User: What surface does this nanobody cover on its target, the RNA polymerase alpha subunit C-terminal domain-containing protein from Actinomadura litoris?

Target sequence: MATTRTLQPGDPIALLNLSPRAYNALMREGIRTIGDLAACDAFDLLDIRNFGTKSLDDVHTALIQHGLALKNGAGPA

Starting nanobody: QVQLQESGGGLVQAGGSLRLSCAVSGISISRAGLYWYRQAPGKQRELVAIIGSSGRTDYADSAKGRFTISRDNTKNTVYLQMDNLKPEDTAVYYCNASFDYVMYWGQGTQVTVSS

Structure prediction before any mutation:
């Protein structure tokens, strides 16, 4: 029984329908796939130019809608 | 089994303060990303504060200068100190712990700020 396709790590982040600000910032940093995004620490994302807590919230919301989350949440290594 | 339990909510007059607590069991918070969210009536949930494992913090613009997120790893507890509260801060506040591609949510605690 399949109602919708589960996103895979190789799928493009365009499928998350992020705001243009969040999407463009991620693409500029070379974060292009679901796997790339999910492997990021939240503070790695917050350090991106033009990517703040609102953009992080957009990412979290989109990931939750697909049953996904960031790997470690937050905190530098 | 992981559980997050918020406490410390309630009714407070504008200008007052509250301290929310989120006690976590089932995982150690030492390596988790810890978040406070809120959802006001008729509004979408919004991120309020984030604290990393190193203690680094960030805040939504609406919270900066008034709210302070902190953690006590020995008590496995995360806190939100809310000062100079405004009616616009009225919401259900949720804590979230994110670790190993999983998000854990509390049930929420109501904060009501009267004018």
């Amino acid at each position: 029984m399949a109602t919708t396709r589960t996103l895979q790590p190789g799928d493009p982040i365009a499928l998350l329908n992020l705001s243009p600000r969040a999407y463009n910032a991620l693409m500029r940093e070379g974060i292009r796939t679901i796997g790339d995004l999910a492997a990021c620490d939240a503070f790695d994302l917050l350090d991106i130019r033009n990517f703040g807590t609102k953009s992080l919230d957009d990412v979290h919301t989109a990931l939750i809608q697909h049953g996904l989350a960031l790997k470690n949440g937050a905190g530098p290594a | 089994q992981v559980q997050l339990q918020e406490s410390g909510g309630g009714l407070v007059q504008a200008g007052g303060s509250l301290r929310l607590s989120c006690a976590v069991s089932g995982i150690s918070i030492s390596r988790a990303g810890l978040y406070w969210y809120r959802q006001a009536p008729g509004k979408q949930r919004e991120l309020v504060a984030i604290i990393g494992s190193s203690g680094r913090t960030d805040y939504a613009d609406s919270a900066k200068g008034r709210f302070t997120i902190s953690r006590d790893n020995t008590k496995n507890t995360v806190y939100l100190q809310m000062d100079n509260l405004k009616p616009e801060d009225t919401a259900v506040y949720y804590c979230n712990a994110s670790f190993d591609y999983v998000m854990y949510w509390g049930q929420g605690t109501q904060v009501t700020v009267s004018s």

Advisor: It covers a helical face, including target Phe43, Asp47, Thr53 and His60, and the C-terminal loop from Ala69 onward. Nanobody residues are numbered sequentially, without an antibody scheme. All structures and effects here are computed predictions, not measurements.

User: Take the starting nanobody as the incumbent. In the first trial, do the binder edits Arg56 to Gly and Asp100 to Tyr improve binding?

Advisor: No, predicted binding is far worse, with no reliable placement on the target. In the incumbent, CDR2's Arg56 lies against target Phe43 and forms a salt bridge with Asp47, while CDR3's Asp100 pairs backbones with target Lys71. Glycine can replace neither arginine contact, though either edit could be responsible.

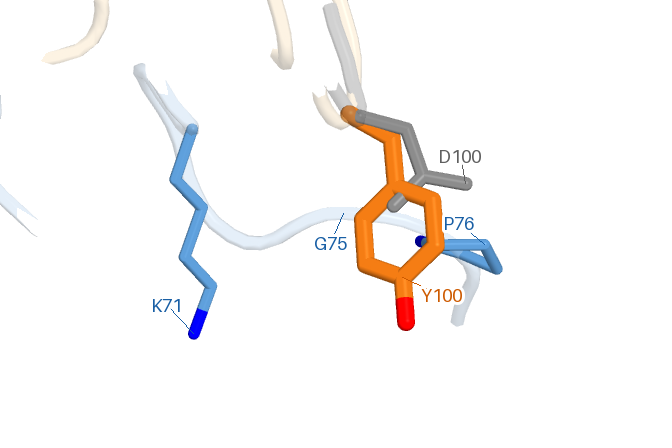
Asp100 to Tyr near target Lys71, Gly75 and Pro76, with the old side chain gray, the new one orange and target residues blue. In every panel, a dashed line is a polar contact in that particular model; the text counts only contacts that most of the models share.

User: Would Gly33 to Pro with Ser54 to Gly make the binder better?

Advisor: Probably, yes; the pair is predicted to help and becomes the incumbent. In CDR1, Pro33 rests against target Asn72, replacing glycine's backbone hydrogen bond, while binder Tyr59 and Ser98 gain backbone bonds to target Thr53 and Asn72. Position 54 makes no lasting contact either way. The credit cannot be divided.

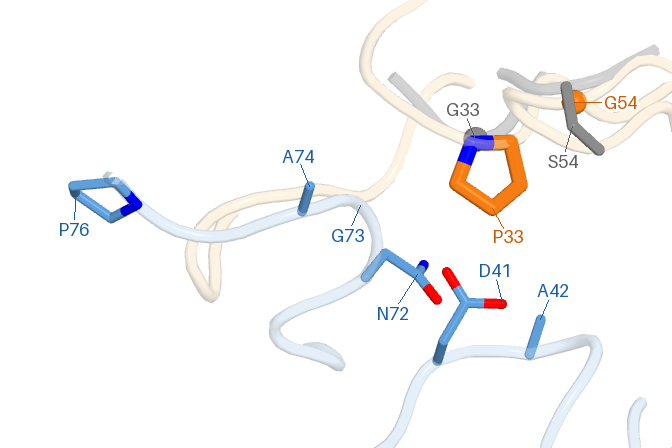
Gly33 to Pro and Ser54 to Gly, with target Asp41, Asn72 and Gly73.

User: Estimate whether Tyr101 to Phe improves, impairs or maintains binding.

Advisor: It likely impairs it, so the incumbent stays. Both CDR3 rings sit against target Ala38 and Lys71 and keep a backbone bond with Leu70, which phenylalanine also leans on. These contacts don't explain the cost of removing the hydroxyl.

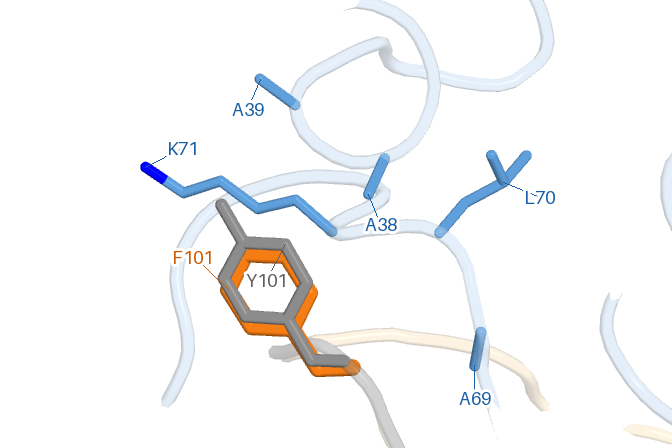
Tyr101 to Phe beside target Ala38, Leu70 and Lys71.

User: Is this binder improved by Ser98 to Gly and Phe99 to Val?

Advisor: It appears not; predicted binding worsens sharply, and no convincing complex emerges. In the incumbent's CDR3, Ser98 has a backbone bond to target Asn72, and Phe99 only grazes Leu70 through Asn72. Shrinking both may disturb the loop's shape.

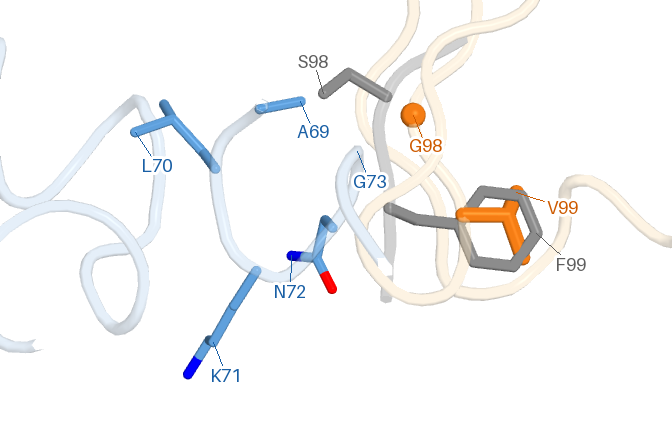
Ser98 to Gly and Phe99 to Val near target Leu70, Lys71 and Asn72.

User: Say whether Asp58 to Leu with Asp100 to Tyr raises binding.

Advisor: It doesn't; it is predicted to lower it greatly, leaving the binding position uncertain. CDR2's Asp58 only brushes target Phe43, Leu46 and Thr53, and Asp100 bonds to Lys71 through its backbone. Those contacts explain little. Tyr100 recurs from the first trial, but with another edit alongside.

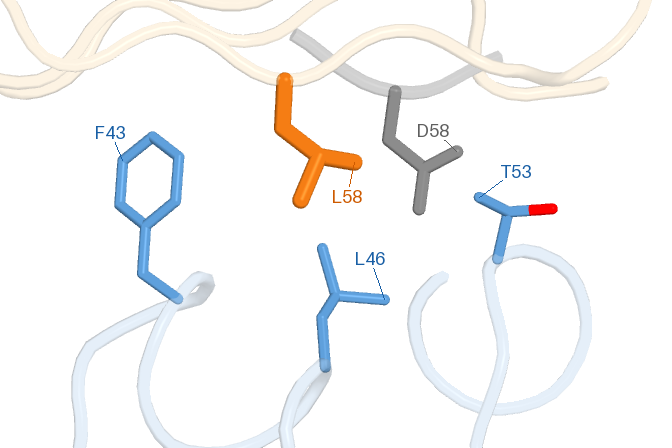
Asp58 to Leu beside target Phe43, Leu46 and Thr53.

User: Does Pro33 to Asn make the binder bind the target better?

Advisor: Yes, predicted binding goes up, and this becomes the incumbent. Asparagine keeps proline's contact with target Asn72 and adds hydrogen bonds to Asp41 and Asn72. Its amide can both donate and accept, which plausibly suits this polar spot. Binder Tyr101 also regains contact with target Leu70 and its backbone bond with Lys71.

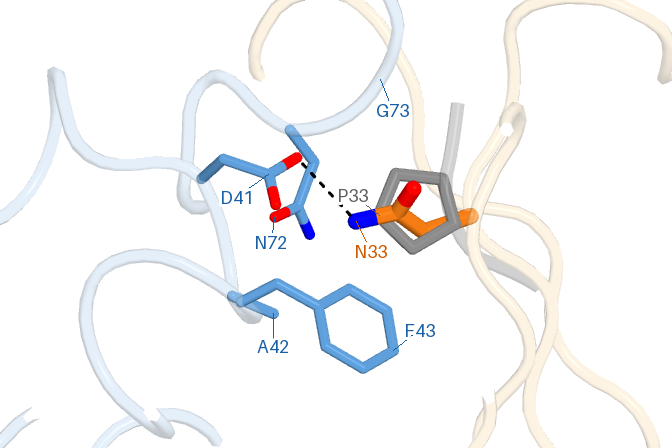
Pro33 to Asn among target Asp41, Phe43 and Asn72.

User: Would Ser98 to Gly with Met103 to Ser make the binder better?

Advisor: Probably, yes, and by a large predicted margin, so both carry forward. CDR3's Met103 lies against target His60, Ile64 and Ala69; Ser103 instead meets Ala74 and Gly75, hydrogen-bonding to the Gly75 backbone. Gly98 gives up serine's bond to target Asn72. Binder Tyr35 now bonds to the target's Asn72 backbone and contacts Gly73, while binder Tyr37 reaches Ala74.

The smaller side chains may make room for the target's tail, though neither edit is isolated. Gly98 is evidently tolerable here, despite the earlier result with Val99.

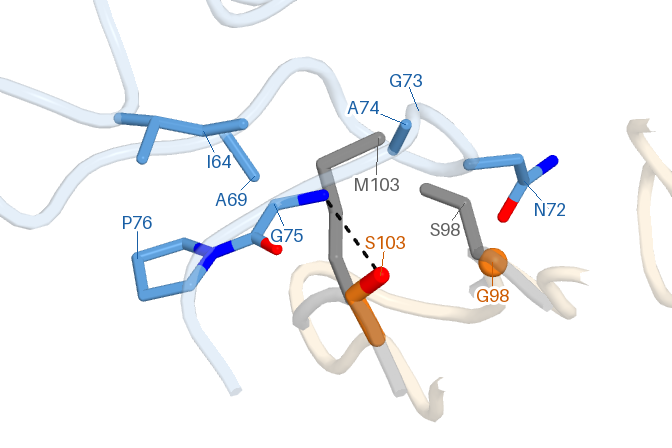
Met103 to Ser and Ser98 to Gly, with target Ile64, Ala69, Asn72, Ala74 and Gly75.

User: Estimate the effect of Tyr35 to Leu on binding.

Advisor: It likely impairs binding, so CDR1 keeps Tyr35. The tyrosine rests against target His60 and Gly73 and bonds to the Asn72 backbone, whereas leucine only skims His60. It probably lacks the reach and the hydroxyl to connect helix and tail.

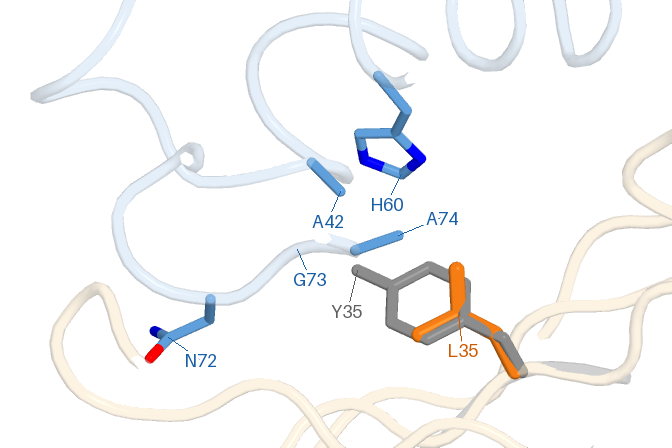
Tyr35 to Leu near target His60, Asn72 and Gly73.

User: Is the binder improved by Tyr59 to Ile and Phe99 to Ala?

Advisor: It appears not; predicted binding hardly changes, and the incumbent stays. CDR2 loses Tyr59's backbone bond to target Thr53, but binder Leu47, Asp58 and Ala60 make new contacts with that threonine, perhaps compensating. Position 99 is marginal to the interface before and after. Neither aromatic ring seems essential.

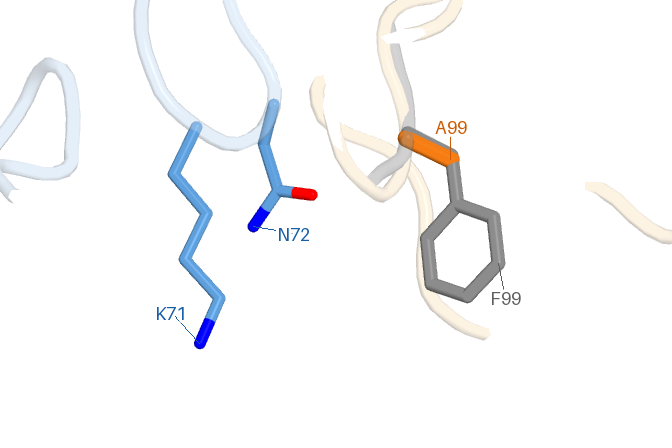
Phe99 to Ala near target Lys71 and Asn72.

User: Say whether Tyr101 to Ile raises binding.

Advisor: It doesn't; predicted binding drops steeply, and the nanobody shifts. Tyr101 lies against target Ala38, Leu70 and Lys71, bonds its hydroxyl to the Ala38 backbone and pairs backbones with Lys71. Isoleucine merely grazes target Gly67 and Leu68. Together with the phenylalanine result, this suggests that both ring and hydroxyl matter.

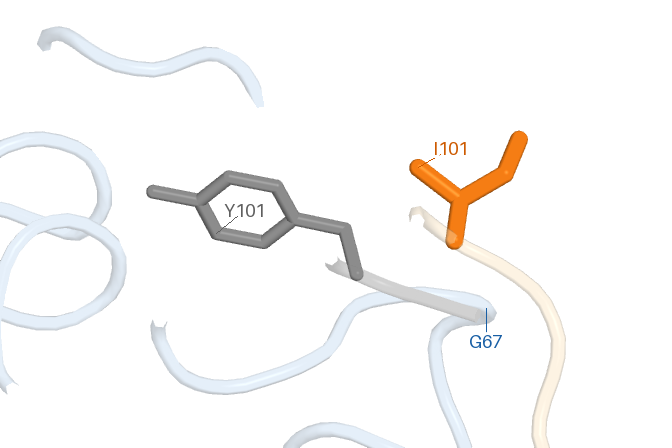
Tyr101 to Ile near target Gly67, with the old binder laid onto the new pose.

User: Do Asn33 to Arg and Tyr59 to Leu give better binding?

Advisor: No, predicted binding is much worse, and no trustworthy arrangement is found. In the incumbent, Asn33 bonds to target Asp41 and touches Asn72, while Tyr59 holds target Thr53 through its backbone. Arginine could complement Asp41's charge but may be too long. Position 59's earlier tolerance of isoleucine points toward Arg33 without proving it.

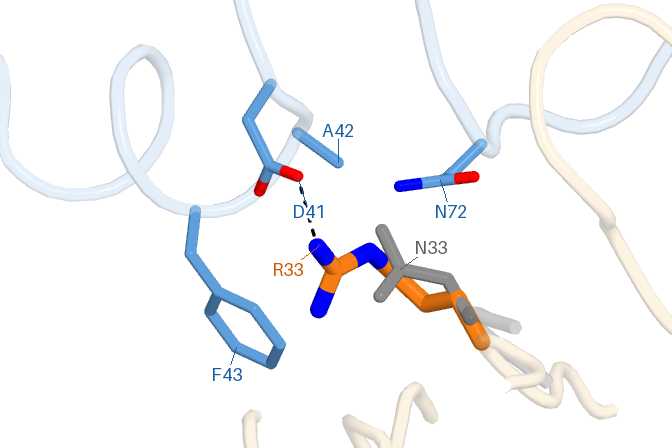
Asn33 to Arg among target Asp41, Phe43 and Asn72.

User: Would Tyr35 to Phe with Arg56 to Phe make the binder better?

Advisor: Probably not; the prediction looks far worse. Phe35 still meets target His60 and Gly73, and Phe56 still meets Phe43, but the hydrogen bond to the Asn72 backbone and the salt bridge with Asp47 are gone. Binder residues 100 and 101 also lose their backbone bonds with target Lys71. Nonpolar contact alone seems insufficient at one or both edited sites.

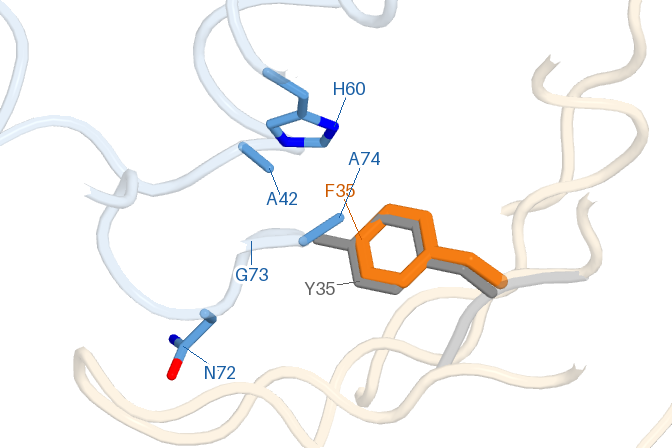
Tyr35 to Phe near target His60, Asn72 and Gly73.

User: Estimate what Ile50 to Phe with Gly52 to Trp does to binding.

Advisor: It likely impairs it severely, with no dependable fit predicted. In CDR2, Ile50 sits against target Phe43 and Gly52 lies at its fringe. Adding two bulky rings may overcrowd that spot.

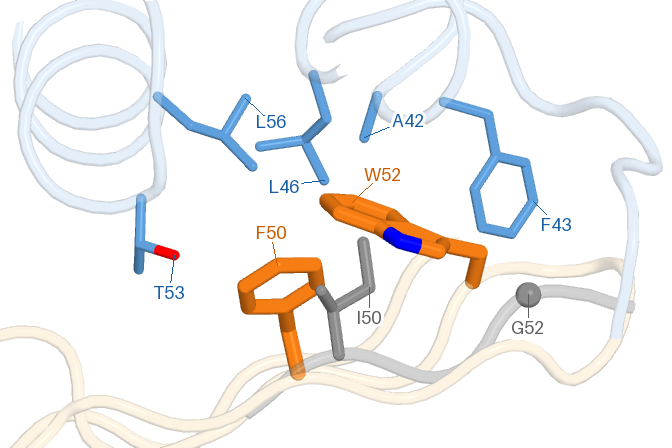
Ile50 to Phe and Gly52 to Trp near target Phe43, Leu46 and Thr53.

User: Is the binder improved by Ser103 to Val?

Advisor: It appears not; predicted binding worsens greatly. Valine keeps contact with target Ala74 but loses serine's contact and hydrogen bond with Gly75. As a lone edit, this suggests that the tail favors a small hydroxyl over a branched, nonpolar group.

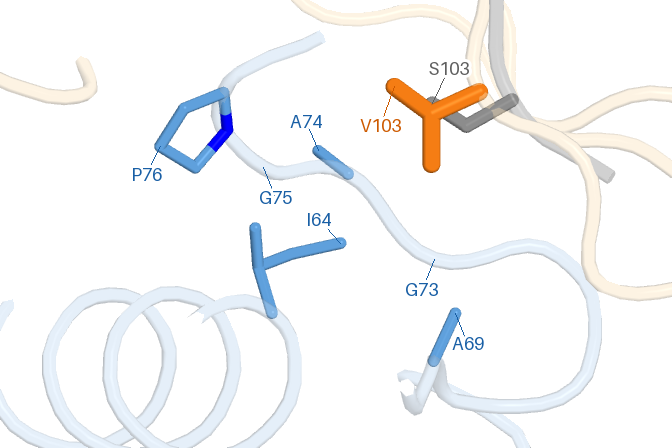
Ser103 to Val beside target Ala74 and Gly75.

User: Say whether Arg56 to Lys with Ser103 to Leu raises binding.

Advisor: It doesn't; predicted binding falls a long way. Lys56 preserves the contact with target Phe43 and the salt bridge with Asp47. Leu103 leaves target Ala74 and Gly75 for Ile64 and Ala69, much like the original methionine, and binder Tyr35 and Tyr37 lose contact with target Gly73 and Ala74, respectively. Leucine is therefore the likelier cause.

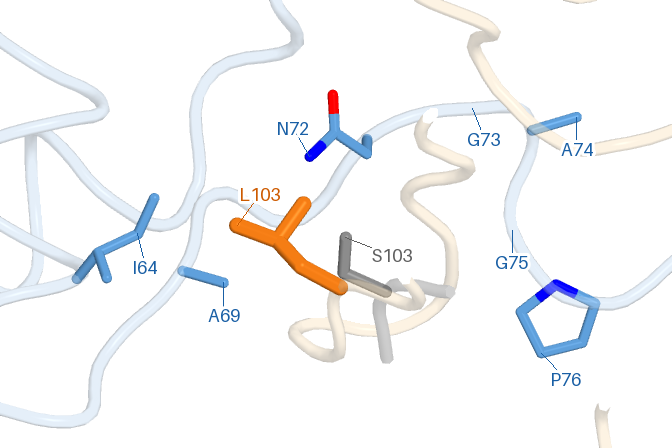
Ser103 to Leu among target Ile64, Ala69, Ala74 and Gly75.

User: Do Tyr35 to Gly and Phe99 to Leu make it bind better?

Advisor: No, it is predicted to bind far worse. Gly35 retains none of tyrosine's contacts with target His60, Asn72 and Gly73, while Leu99 stays peripheral, like phenylalanine. Since alanine at 99 was tolerated earlier, the missing tyrosine probably matters more.

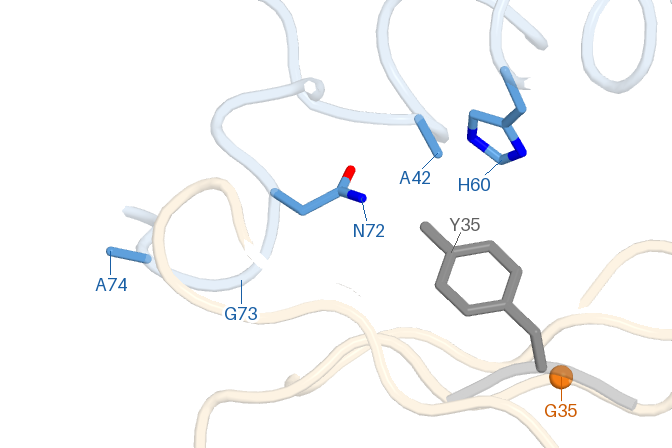
Tyr35 to Gly near target His60, Asn72 and Gly73.

User: Would Asp100 to Tyr with Ser103 to Phe make the binder better?

Advisor: Probably not; predicted binding looks much weaker. Tyr100 keeps backbone bonds with target Lys71 and Asn72 and adds contact with Gly75 and Pro76. Phe103 trades target Ala74 and Gly75 for His60, Ile64 and Ala69, and binder Tyr35 and Tyr37 loosen from the tail. This resembles the leucine result, although Tyr100 may contribute.

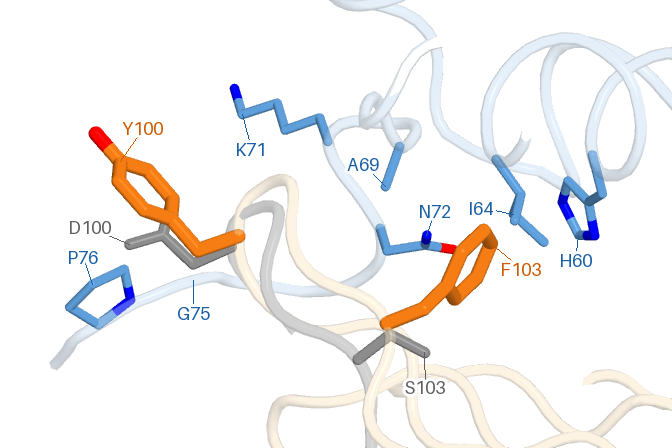
Ser103 to Phe and Asp100 to Tyr, with target His60, Ile64, Lys71, Gly75 and Pro76.

User: Which design is best overall?

Advisor: The incumbent from the seventh trial, carrying Asn33, Gly54, Gly98 and Ser103. It is predicted to bind far better than the start, with a confidently modelled interface.

Final sequence: QVQLQESGGGLVQAGGSLRLSCAVSGISISRANLYWYRQAPGKQRELVAIIGSGGRTDYADSAKGRFTISRDNTKNTVYLQMDNLKPEDTAVYYCNAGFDYVSYWGQGTQVTVSS

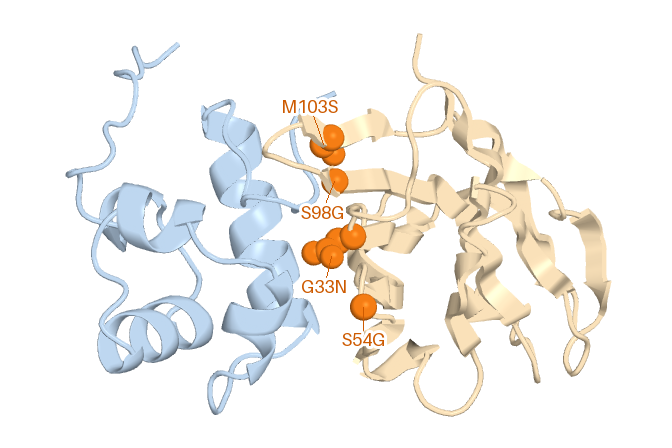
The final complex, with the target pale blue, the binder pale orange and side chains that differ from the start as orange spheres.

User: What does this target want from a binder?

Advisor: The predictions favor precise polar contacts along its C-terminal loop. Binder position 103 prefers a small hydroxyl for the target's Gly75 backbone, here alongside Gly98. Position 33 suits a compact amide near target Asp41 and Asn72. Tyrosine is favored at 35, linking target His60 to the tail, and at 101, spanning target Ala38, Leu70 and Lys71.

On the helical face, binder Tyr37 bonds to target His60, Leu47 covers Leu56 and Asp57, and Ile50 meets Phe43. A long, positive side chain at 56 appears to suit target Phe43 and Asp47. Binder positions 59 and 99 look more forgiving.

The predictions argue against hydrophobic residues at 103, replacing Tyr35 or Tyr101, and enlarging 50 and 52 together. Removing the charge at 56, arginine at 33 and tyrosine at 100 also look risky, though each appears only alongside other edits.